# Designing a minibinder against a BlaI/MecI/CopY family regulator

The target is a BlaI/MecI/CopY family transcriptional regulator from a Gemmatimonadota bacterium, or possibly one domain of it.

Target sequence: MPATEKRSSLPTLTRTELDIMKILWREGRLGAREVHDRIGIPHDWAYSTTRTIIERMVKKELAKKRSFHGLNVYEAAISRARGLAGMVRDFAEGVLETEVAPVVSLFADANTLTPDEIAELYAVLEEPRA

Starting binder sequence: SEEEDRKKVEETAEEVAKEIGASPEEKEELEKIAKLQFRLQQLLRIILGDIPTSEETAKEYDEILAELGKSPLYKAFFLVTSKKLKGR

The predicted pose of the binder on its target:
Amino acid sequence: MPATEKRSSLPTLTRTELDIMKILWREGRLGAREVHDRIGIPHDWAYSTTRTIIERMVKKELAKKRSFHGLNVYEAAISRARGLAGMVRDFAEGVLETEVAPVVSLFADANTLTPDEIAELYAVLEEPRA
Amino acid sequence: SEEEDRKKVEETAEEVAKEIGASPEEKEELEKIAKLQFRLQQLLRIILGDIPTSEETAKEYDEILAELGKSPLYKAFFLVTSKKLKGR
């Protein structure tokens, strides 16, 4: 198929994936131990559990793995707006069967998005799908 | 406060009921929808916030969405109330 064939769905982050992405969006590049200190220890996860989740997120292209002085470090592979777009679309299309714009307003009212992030979210959600 | 929240839920349901010309049965369903929507918004603020989301919070959010999605009045409720959010 041509490289221009559209993908119809944005991935929807699981709640665990969202929590890890929130850490990476806020703090940038982190090692697996640093991520574990922020989310795995508070949730009483084994370190191996945190590493398994992060590596799965790399396979899903939600995070990038890089080598830094022989240690793996991880950073977000998608913007916050792209990471939230799946939730918005699932709500709008899966629950309401309506356009996305009113749902973006709900998320903006939850007071977590900057104006630039809102603009990107609208742009991502208006991308052609079929 | 809980009393203020309950009053807002009732007022929102009444406003939607007036807008769509709701029957008495539909008004009761709209009040249920308003309660669930209010809770959903609280959970969304937590989920989108800076702290990790508990399994209980995530489950409650998903359960409320599923319940709202089954109600034929939810789309109308949401669209009427979303106009008011833009107007604030």
């Amino acid at each position: 198929m041509p490289a221009t064939e559209k993908r119809s769905s944005l991935p929807t982050l699981t709640r665990t994936e969202l929590d890890i992405m929130k850490i990476l969006w806020r703090e940038g590049r982190l090692g697996a131990r640093e991520v574990h200190d922020r989310i795995g220890i508070p949730h009483d996860w084994a370190y191996s559990t945190t590493r398994t989740i992060i590596e799965r997120m790399v396979k899903k292209e939600l995070a990038k793995k890089r080598s830094f002085h022989g240690l793996n470090v991880y950073e977000a592979a998608i913007s916050r707006a792209r990471g939230l777009a799946g939730m918005v679309r699932d709500f709008a299309e899966g629950v309401l069967e309506t356009e996305v714009a009113p749902v973006v307003s709900l998320f903006a009212d939850a007071n977590t998005l900057t104006p630039d992030e809102i603009a990107e979210l609208y742009a991502v959600l208006e991308e052609p799908r079929a | 406060s809980e009393e203020e929240d309950r009053k807002k839920v009732e007022e929102t349901a009444e406003e939607v009921a007036k807008e769509i010309g709701a029957s008495p049965e539909e008004k009761e369903e709209l009040e249920k929808i308003a309660k669930l929507q209010f809770r959903l918004q609280q959970l969304l603020r937590i989920i989108l916030g800076d702290i990790p989301t508990s399994e209980e919070t995530a489950k409650e959010y998903d359960e409320i969405l599923a319940e709202l999605g089954k109600s034929p009045l939810y789309k109308a409720f949401f669209l009427v109330t979303s106009k008011k959010l833009k107007g604030r």

All structures and binding effects described here are computer predictions, not measurements.

## 1. Leu65→Ala and Ser82→Ala

With Leu65→Ala and Ser82→Ala, the binder scores above the starting design. Leu65, in the binder's third helix, rests against target Phe91 and Val95, which alanine only grazes. In the fourth helix, Ala82 stays near target Pro102 and also brushes Ser105. Alanine favors helices and may suit the nonpolar proline ring better than serine does, but the contacts show no clear gain. Both mutations are kept, and this design becomes the reference for comparison.

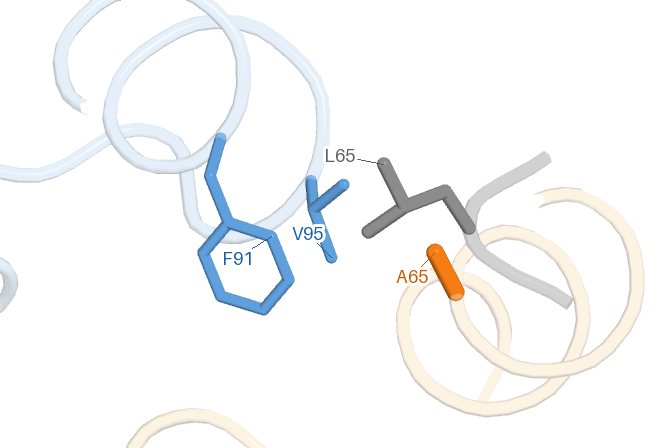
Leu65→Ala beside target Phe91 and Val95, with the old side chain in gray, the new one in orange and target residues in blue. In every panel, a dashed line is a polar contact in that particular model; a bond that most other predictions lack is treated as absent in the text.

## 2. Gly69→Ala and Tyr74→Phe

Computed binding goes down with Gly69→Ala and Tyr74→Phe. Ala69, in the third helix, presses on target Val95, which glycine hardly reaches. Phe74, in the fourth, keeps the tyrosine's contacts with target Phe91, Val95 and Leu96. Elsewhere, binder Arg45 loses its salt bridge to target Asp109. The added methyl group may shift the fit, or the missing hydroxyl may matter. Neither mutation is kept.

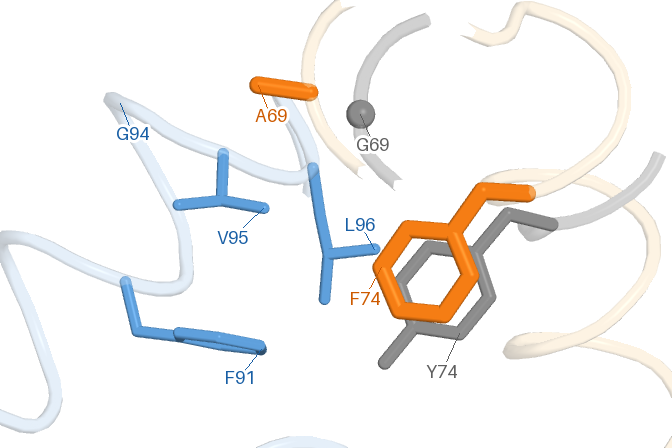
Tyr74→Phe and Gly69→Ala with target Phe91, Gly94, Val95 and Leu96.

## 3. Asp50→His and Tyr61→Arg

The pair Asp50→His and Tyr61→Arg is disfavored by the calculation. Asp50, in the loop after the binder's second helix, forms a salt bridge with target Arg26, while histidine finds no stable partner. Tyr61, in the third helix, lightly touches target Arg15, Phe91 and Phe107, whereas arginine only skims Met87. A positive charge may be poorly suited to this largely nonpolar site beside a target arginine. The reference stands.

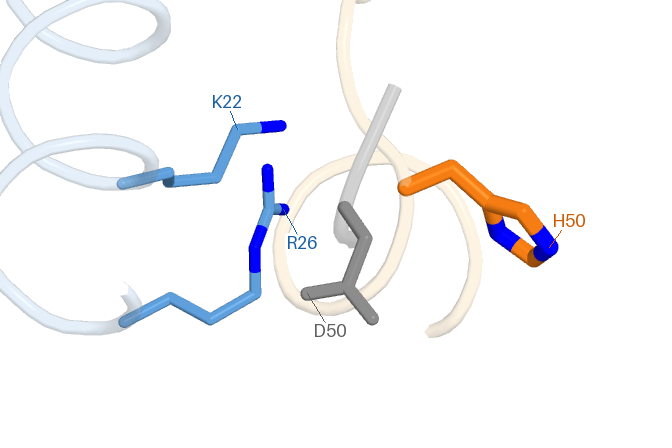
Asp50→His near target Lys22 and Arg26.

## 4. Ile47→Phe and Pro52→Gln

The modelled interface deteriorates with Ile47→Phe and Pro52→Gln. Position 47, in the second helix, keeps its backbone hydrogen bond to target Lys22, so the larger ring adds no evident contact. In the loop, Pro52 lies against target Ile39 and His43, and glutamine retains only His43. Binder Arg45 also loses its bridge to target Asp109. Reduced nonpolar contact or a looser loop could contribute, and both mutations are dropped.

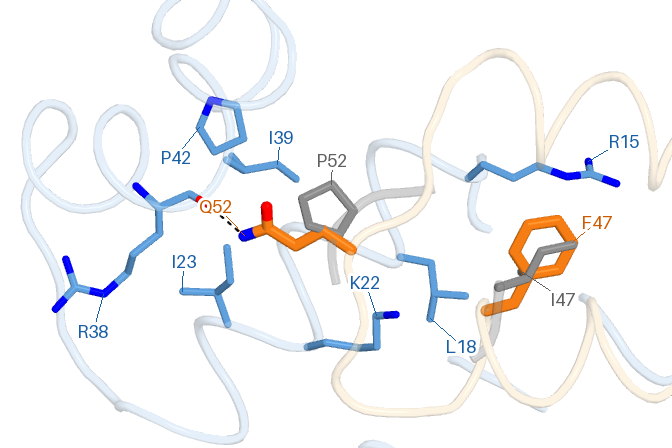
Pro52→Gln and Ile47→Phe with nearby target residues, including Lys22, Ile23, Ile39 and Pro42.

## 5. Arg45→Lys and Ala58→Gly

Arg45→Lys together with Ala58→Gly leaves computed binding about level. Lysine, in the second helix, preserves the contact with target Ala110 but not the salt bridge to Asp109. Glycine, in the third, largely gives up the alanine's contact with target Arg15. Neither interaction seems essential, although lysine still supplies a positive charge near the acidic target residue. The reference is unchanged.

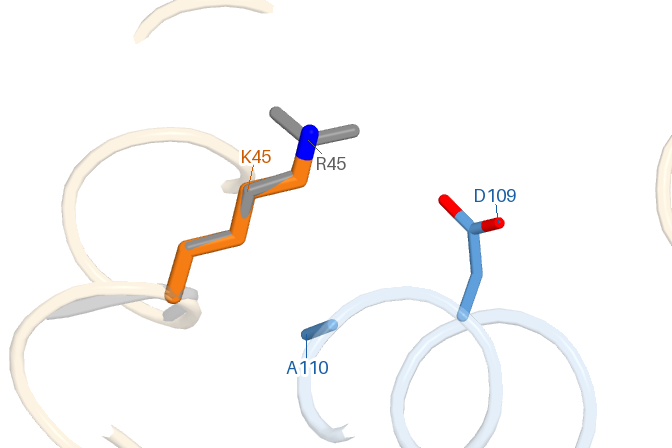
Arg45→Lys beside target Asp109 and Ala110.

## 6. Gln37→Met and Arg45→Ser

A design carrying Gln37→Met and Arg45→Ser scores far below the reference. Met37, in the second helix, makes firmer contact with target Leu106 than glutamine does. Ser45 hydrogen-bonds to the backbone of target Ala110, replacing the arginine's packing there and its bridge to Asp109. Since lysine is tolerated without that bridge, the loss of length or charge is a more plausible cost, though methionine may share responsibility. Both are discarded.

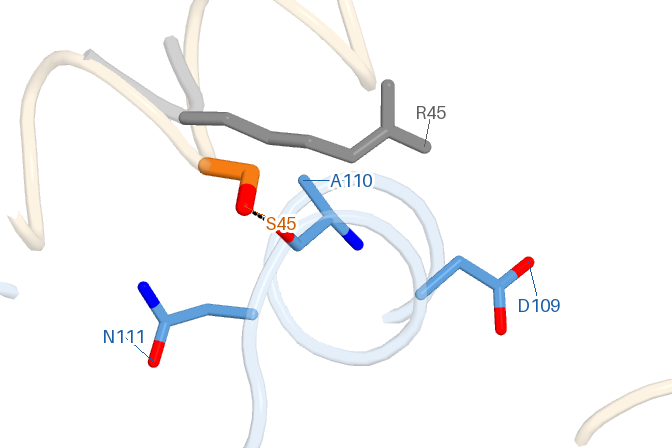
Arg45→Ser with target Asp109, Ala110 and Asn111.

## 7. Asp50→Gln and Thr81→Phe

Computed binding goes up with Asp50→Gln and Thr81→Phe. Position 50 trades its salt bridge with target Arg26 for a backbone hydrogen bond to Lys22, and binder Thr53 also gains a bond to that lysine. Position 81, in the fourth helix, makes no lasting target contact before or after, but binder Ala82 and Leu85 now settle against target Pro102 and Ser105, respectively.

Either the loop or the helix may be better seated. The gain also suggests that losing the Arg26 bridge does not by itself explain design 3. This design becomes the reference.

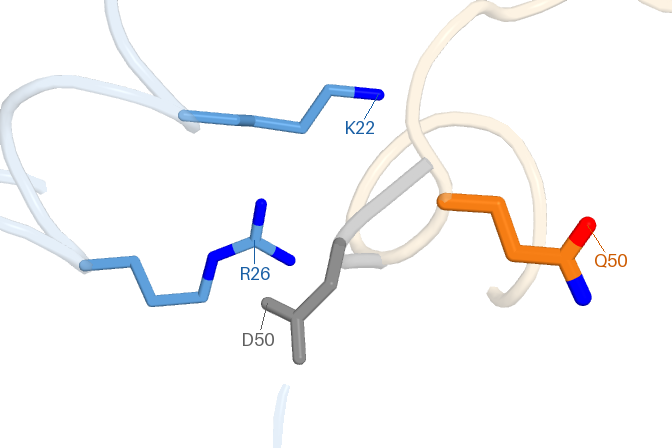
Asp50→Gln near target Lys22 and Arg26.

## 8. Ile51→Ala and Pro52→Phe

The calculation is essentially indifferent to Ile51→Ala and Pro52→Phe, both in the loop. Ile51 sits against target Lys22 and Ile23, where alanine makes only glancing contact. Phenylalanine meets target His43 as proline does. The loop appears to accept some variation, and proline is not indispensable at 52, although opposing effects could be cancelling. Neither mutation is adopted.

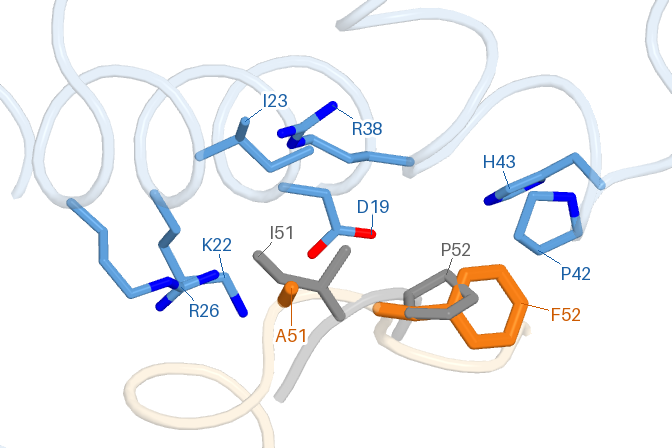
Pro52→Phe and Ile51→Ala with nearby target residues, including Lys22, Ile23, Pro42 and His43.

## 9. Tyr61→Pro and Ala82→Leu

The modelled interface deteriorates sharply with Tyr61→Pro and Ala82→Leu. The binder can no longer be placed reliably, so its new contacts are unknown. In the reference, Tyr61 grazes target Phe91 and Phe107, and Ala82 fits against Pro102. Proline lacks a backbone NH and probably disrupts the third helix, while leucine may be too large for the space at 82. The reference is retained.

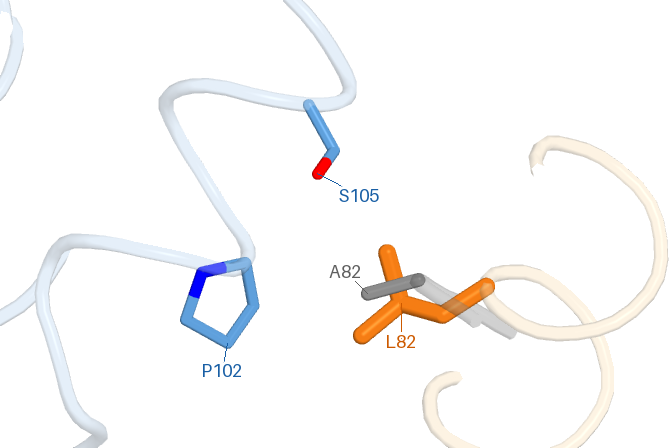
Ala82→Leu beside target Pro102 and Ser105.

## 10. Lys8→Leu and Ile46→Thr

Lys8→Leu combined with Ile46→Thr is favored by the calculation. Position 8, in the first helix, has no persistent target contact with either side chain. Position 46, in the second, only brushes target Lys22 before and after. Binder Leu85 even loses contact with target Leu106. The contacts do not explain the gain, which may arise within the binder's own fold. Both mutations enter the reference.

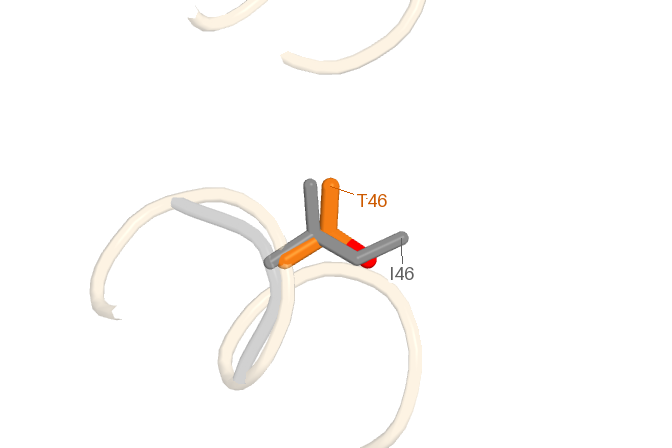
Ile46→Thr, with no target residue close enough to be drawn.

## 11. Gln50→Asp and Ala65→Leu

Restoring two starting residues, through Gln50→Asp and Ala65→Leu, lowers computed binding. Asp50 regains its salt bridge to target Arg26, and Leu65 again lies against target Phe91 and Val95. However, binder Ile51 loses its packing with target Lys22 and Ile23, and binder Thr53 loses its bond to Lys22. The recovered contacts may come at the expense of the loop's fit. The reference keeps Gln50 and Ala65.

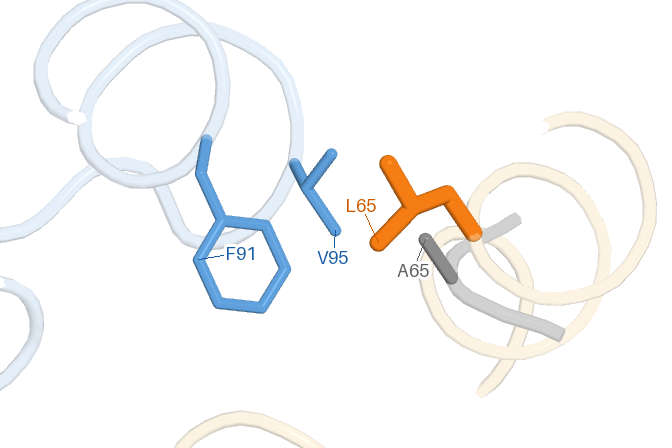
Ala65→Leu beside target Phe91 and Val95.

## 12. Gln50→Asp and Tyr74→Phe

With Gln50→Asp and Tyr74→Phe, the design scores below the reference. Phe74 holds the same nonpolar contacts with target Phe91, Val95 and Leu96. Asp50 bridges to target Arg26, and binder Ile51 and Thr53 lose the same contacts as in design 11, despite new backbone bonds from the loop region to target Lys22. The repetition suggests that aspartate rearranges the loop. Phe74 also appears in design 2, however, so the cost cannot be assigned to one mutation. Neither is kept.

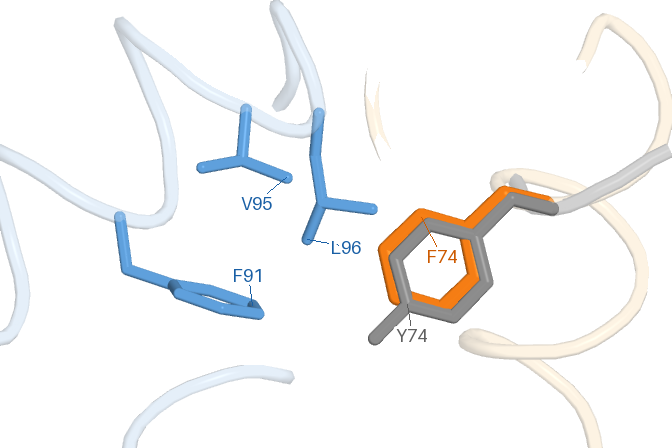
Tyr74→Phe against target Phe91, Val95 and Leu96.

## 13. Leu44→Ile and Leu79→Glu

Computed binding falls steeply with Leu44→Ile and Leu79→Glu. Ile44, in the second helix, still meets target Leu106, Phe107 and Ala110, though branching near the backbone makes it less comfortable in a helix. Glu79, in the fourth, gives up the leucine's contact with target Pro102, whose ring offers nothing to a charged group. Binder Phe78 also separates from target Phe91. Weaker nonpolar packing is a likely cost, and the pair is set aside.

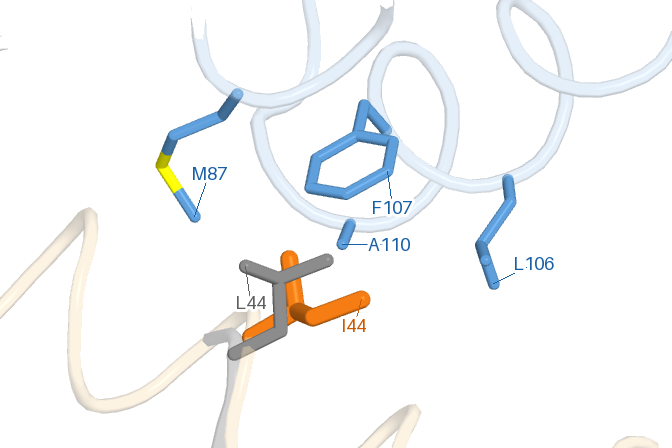
Leu44→Ile among target Met87, Leu106, Phe107 and Ala110.

## 14. Leu48→Tyr and Ala82→Gly

The calculation strongly disfavors Leu48→Tyr with Ala82→Gly. Leu48, in the second helix, nestles among target Leu84, Met87, Ala110 and Asn111. Tyrosine reaches Leu18 and Phe107 as well but leaves Ala110. Gly82 exchanges packing on target Pro102 for a backbone hydrogen bond to Ser105. The bulky ring may displace the binder, and glycine may loosen the fourth helix, so wider contact need not mean a better fit. The reference stays.

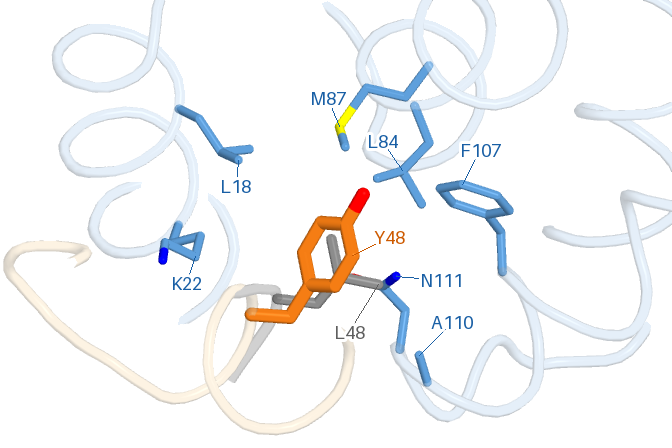
Leu48→Tyr with surrounding target residues, including Leu18, Leu84, Met87 and Phe107.

## 15. Leu40→Pro and Arg45→Glu

Introducing Leu40→Pro and Arg45→Glu into the second helix puts the design far below the reference. No trustworthy bound arrangement emerges. Leu40 normally rests on target Phe91, and Arg45 pairs with target Asp109. Proline could kink this central helix, and glutamate would bring a negative charge close to another. Either could be enough, and both are rejected.

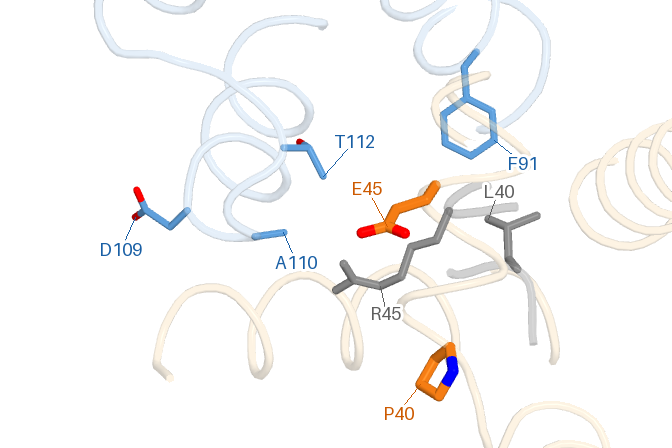
Arg45→Glu and Leu40→Pro with target Phe91, Asp109, Ala110 and Thr112.

## 16. Arg45→Trp and Leu85→Tyr

Arg45→Trp and Leu85→Tyr bring a large drop in computed binding. Tryptophan keeps contact with target Ala110 but cannot form a salt bridge with Asp109. Leu85, in the fourth helix, lies on target Ser105 and Asp109, while tyrosine finds no consistent contact. This edge of the site may suit flexible chains better than rigid rings. As with serine at 45, the positive charge is also gone. Neither mutation is carried forward.

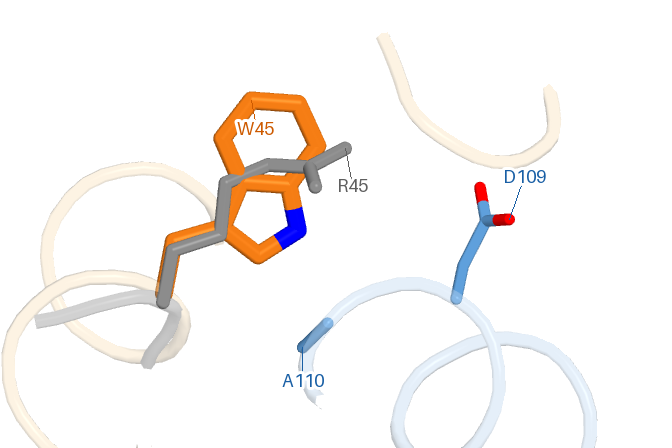
Arg45→Trp beside target Asp109 and Ala110.

## 17. Phe78→Glu and Leu85→Phe

With Phe78→Glu and Leu85→Phe, both in the fourth helix, the modelled interface becomes much worse. The binder's position is too uncertain to assign contacts. In the reference, Phe78 occupies a hydrophobic patch formed by target Phe91, Leu96, Pro102, Val103 and Leu106. Burying a carboxylate there would be costly, which makes glutamate the likelier cause, although the ring at 85 may also fit poorly by target Ser105 and Asp109. The reference holds.

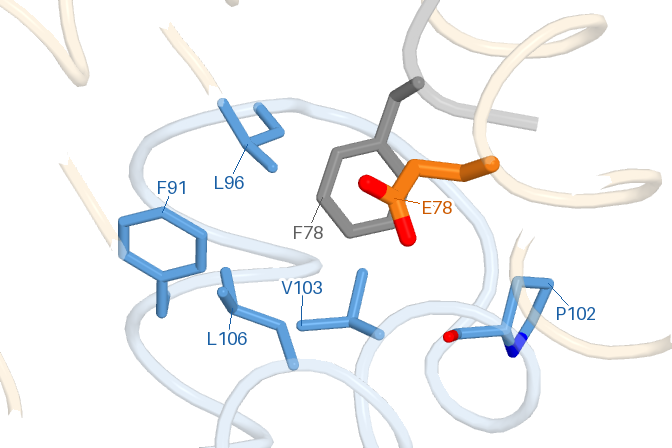
Phe78→Glu among target Phe91, Leu96, Pro102, Val103 and Leu106.

## 18. Tyr74→Thr and Leu85→Tyr

The combination of Tyr74→Thr and Leu85→Tyr scores well below the reference, by a large margin. Threonine keeps contact with target Leu96 but no longer reaches Phe91 and Val95. Tyr85 touches target Ser105 but not Asp109, and binder Phe78 loses target Pro102. The short side chain at 74 probably leaves hydrophobic surface uncovered, though Tyr85 is also present in design 16 and may contribute. Both are left out.

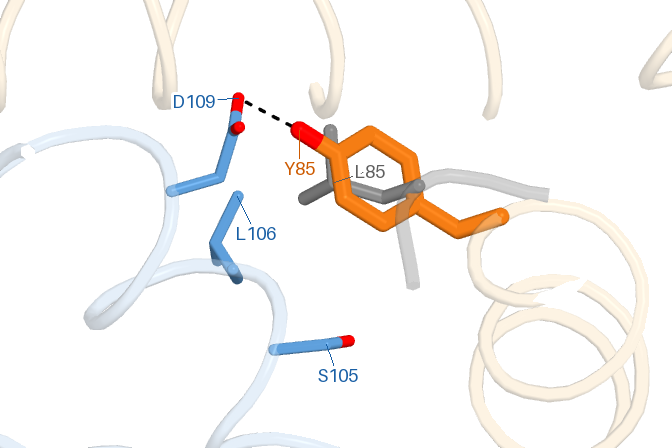
Leu85→Tyr near target Ser105, Leu106 and Asp109.

## 19. Gly69→Asp and Leu79→Val

Computed binding goes down markedly with Gly69→Asp and Leu79→Val. Aspartate presses a charged group against nonpolar target Val95, which glycine only skirts. The shorter valine loses contact with target Pro102, as glutamate does in design 13. Binder Lys75 gains a hydrogen bond to the backbone of target Leu96, apparently too little to compensate. Crowding at 69 and lost reach at 79 are both plausible costs, and neither mutation is kept.

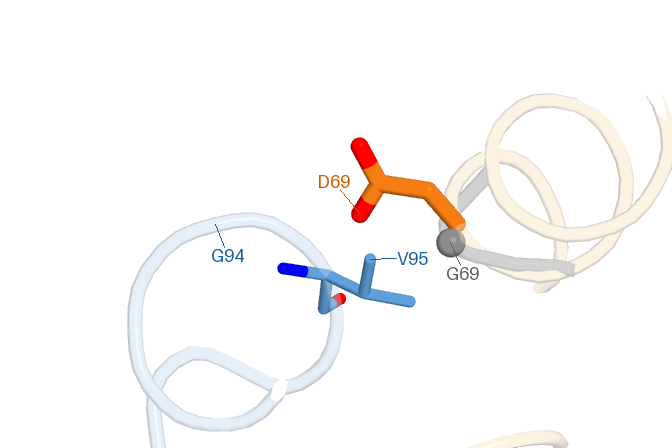
Gly69→Asp beside target Gly94 and Val95.

## The final design

The best design overall is design 10, which carries Lys8→Leu, Ile46→Thr, Asp50→Gln, Leu65→Ala, Thr81→Phe and Ser82→Ala. It scores far above the starting binder, and its interface is predicted with confidence.

Final binder sequence: SEEEDRKLVEETAEEVAKEIGASPEEKEELEKIAKLQFRLQQLLRTILGQIPTSEETAKEYDEIAAELGKSPLYKAFFLVFAKKLKGR

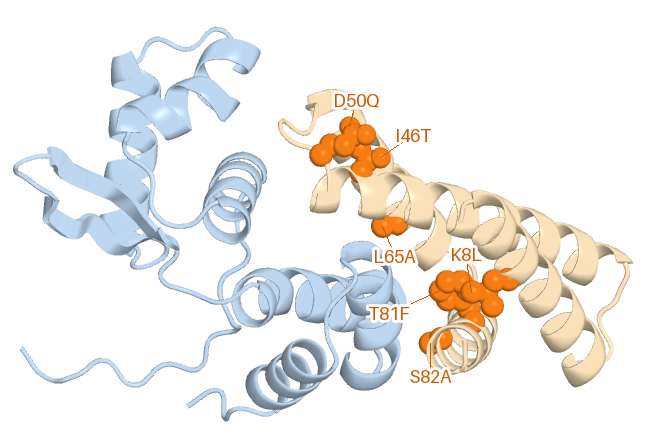
The final complex, with the target in pale blue, the binder in pale orange and side chains that differ from the start as orange spheres.

## What this target wants from a binder

Mutations were made in pairs, so preferences at single positions remain inferences. The predictions favor a hydrophobic core supplied by the binder's second and fourth helices. Leu40 meets target Phe91, Leu44 meets Leu106, Phe107 and Ala110, and Leu48 fits by Leu84 and Met87. The aromatic Tyr74 and Phe78 cover the target patch around Phe91 and Leu96. Target Pro102 appears best matched by a full-length leucine at binder position 79 and a compact alanine at 82.

Around that core, the calculations favor a long, positive side chain at binder position 45 near target Asp109, and leucine over aromatics at 85. Small residues suit binder positions 65 and 69 beside target Val95. In the loop, Gln50 and Thr53 hydrogen-bond to target Lys22, with Thr53 also engaging Asp19, and designs with this arrangement are preferred to those with a salt bridge to Arg26. Binder Leu8, Thr46 and Phe81 are worth retaining, though they make little or no target contact.

The predictions argue against proline within the interface helices, acidic residues facing hydrophobic patches or target Asp109, and bulkier side chains at binder positions 48 and 82.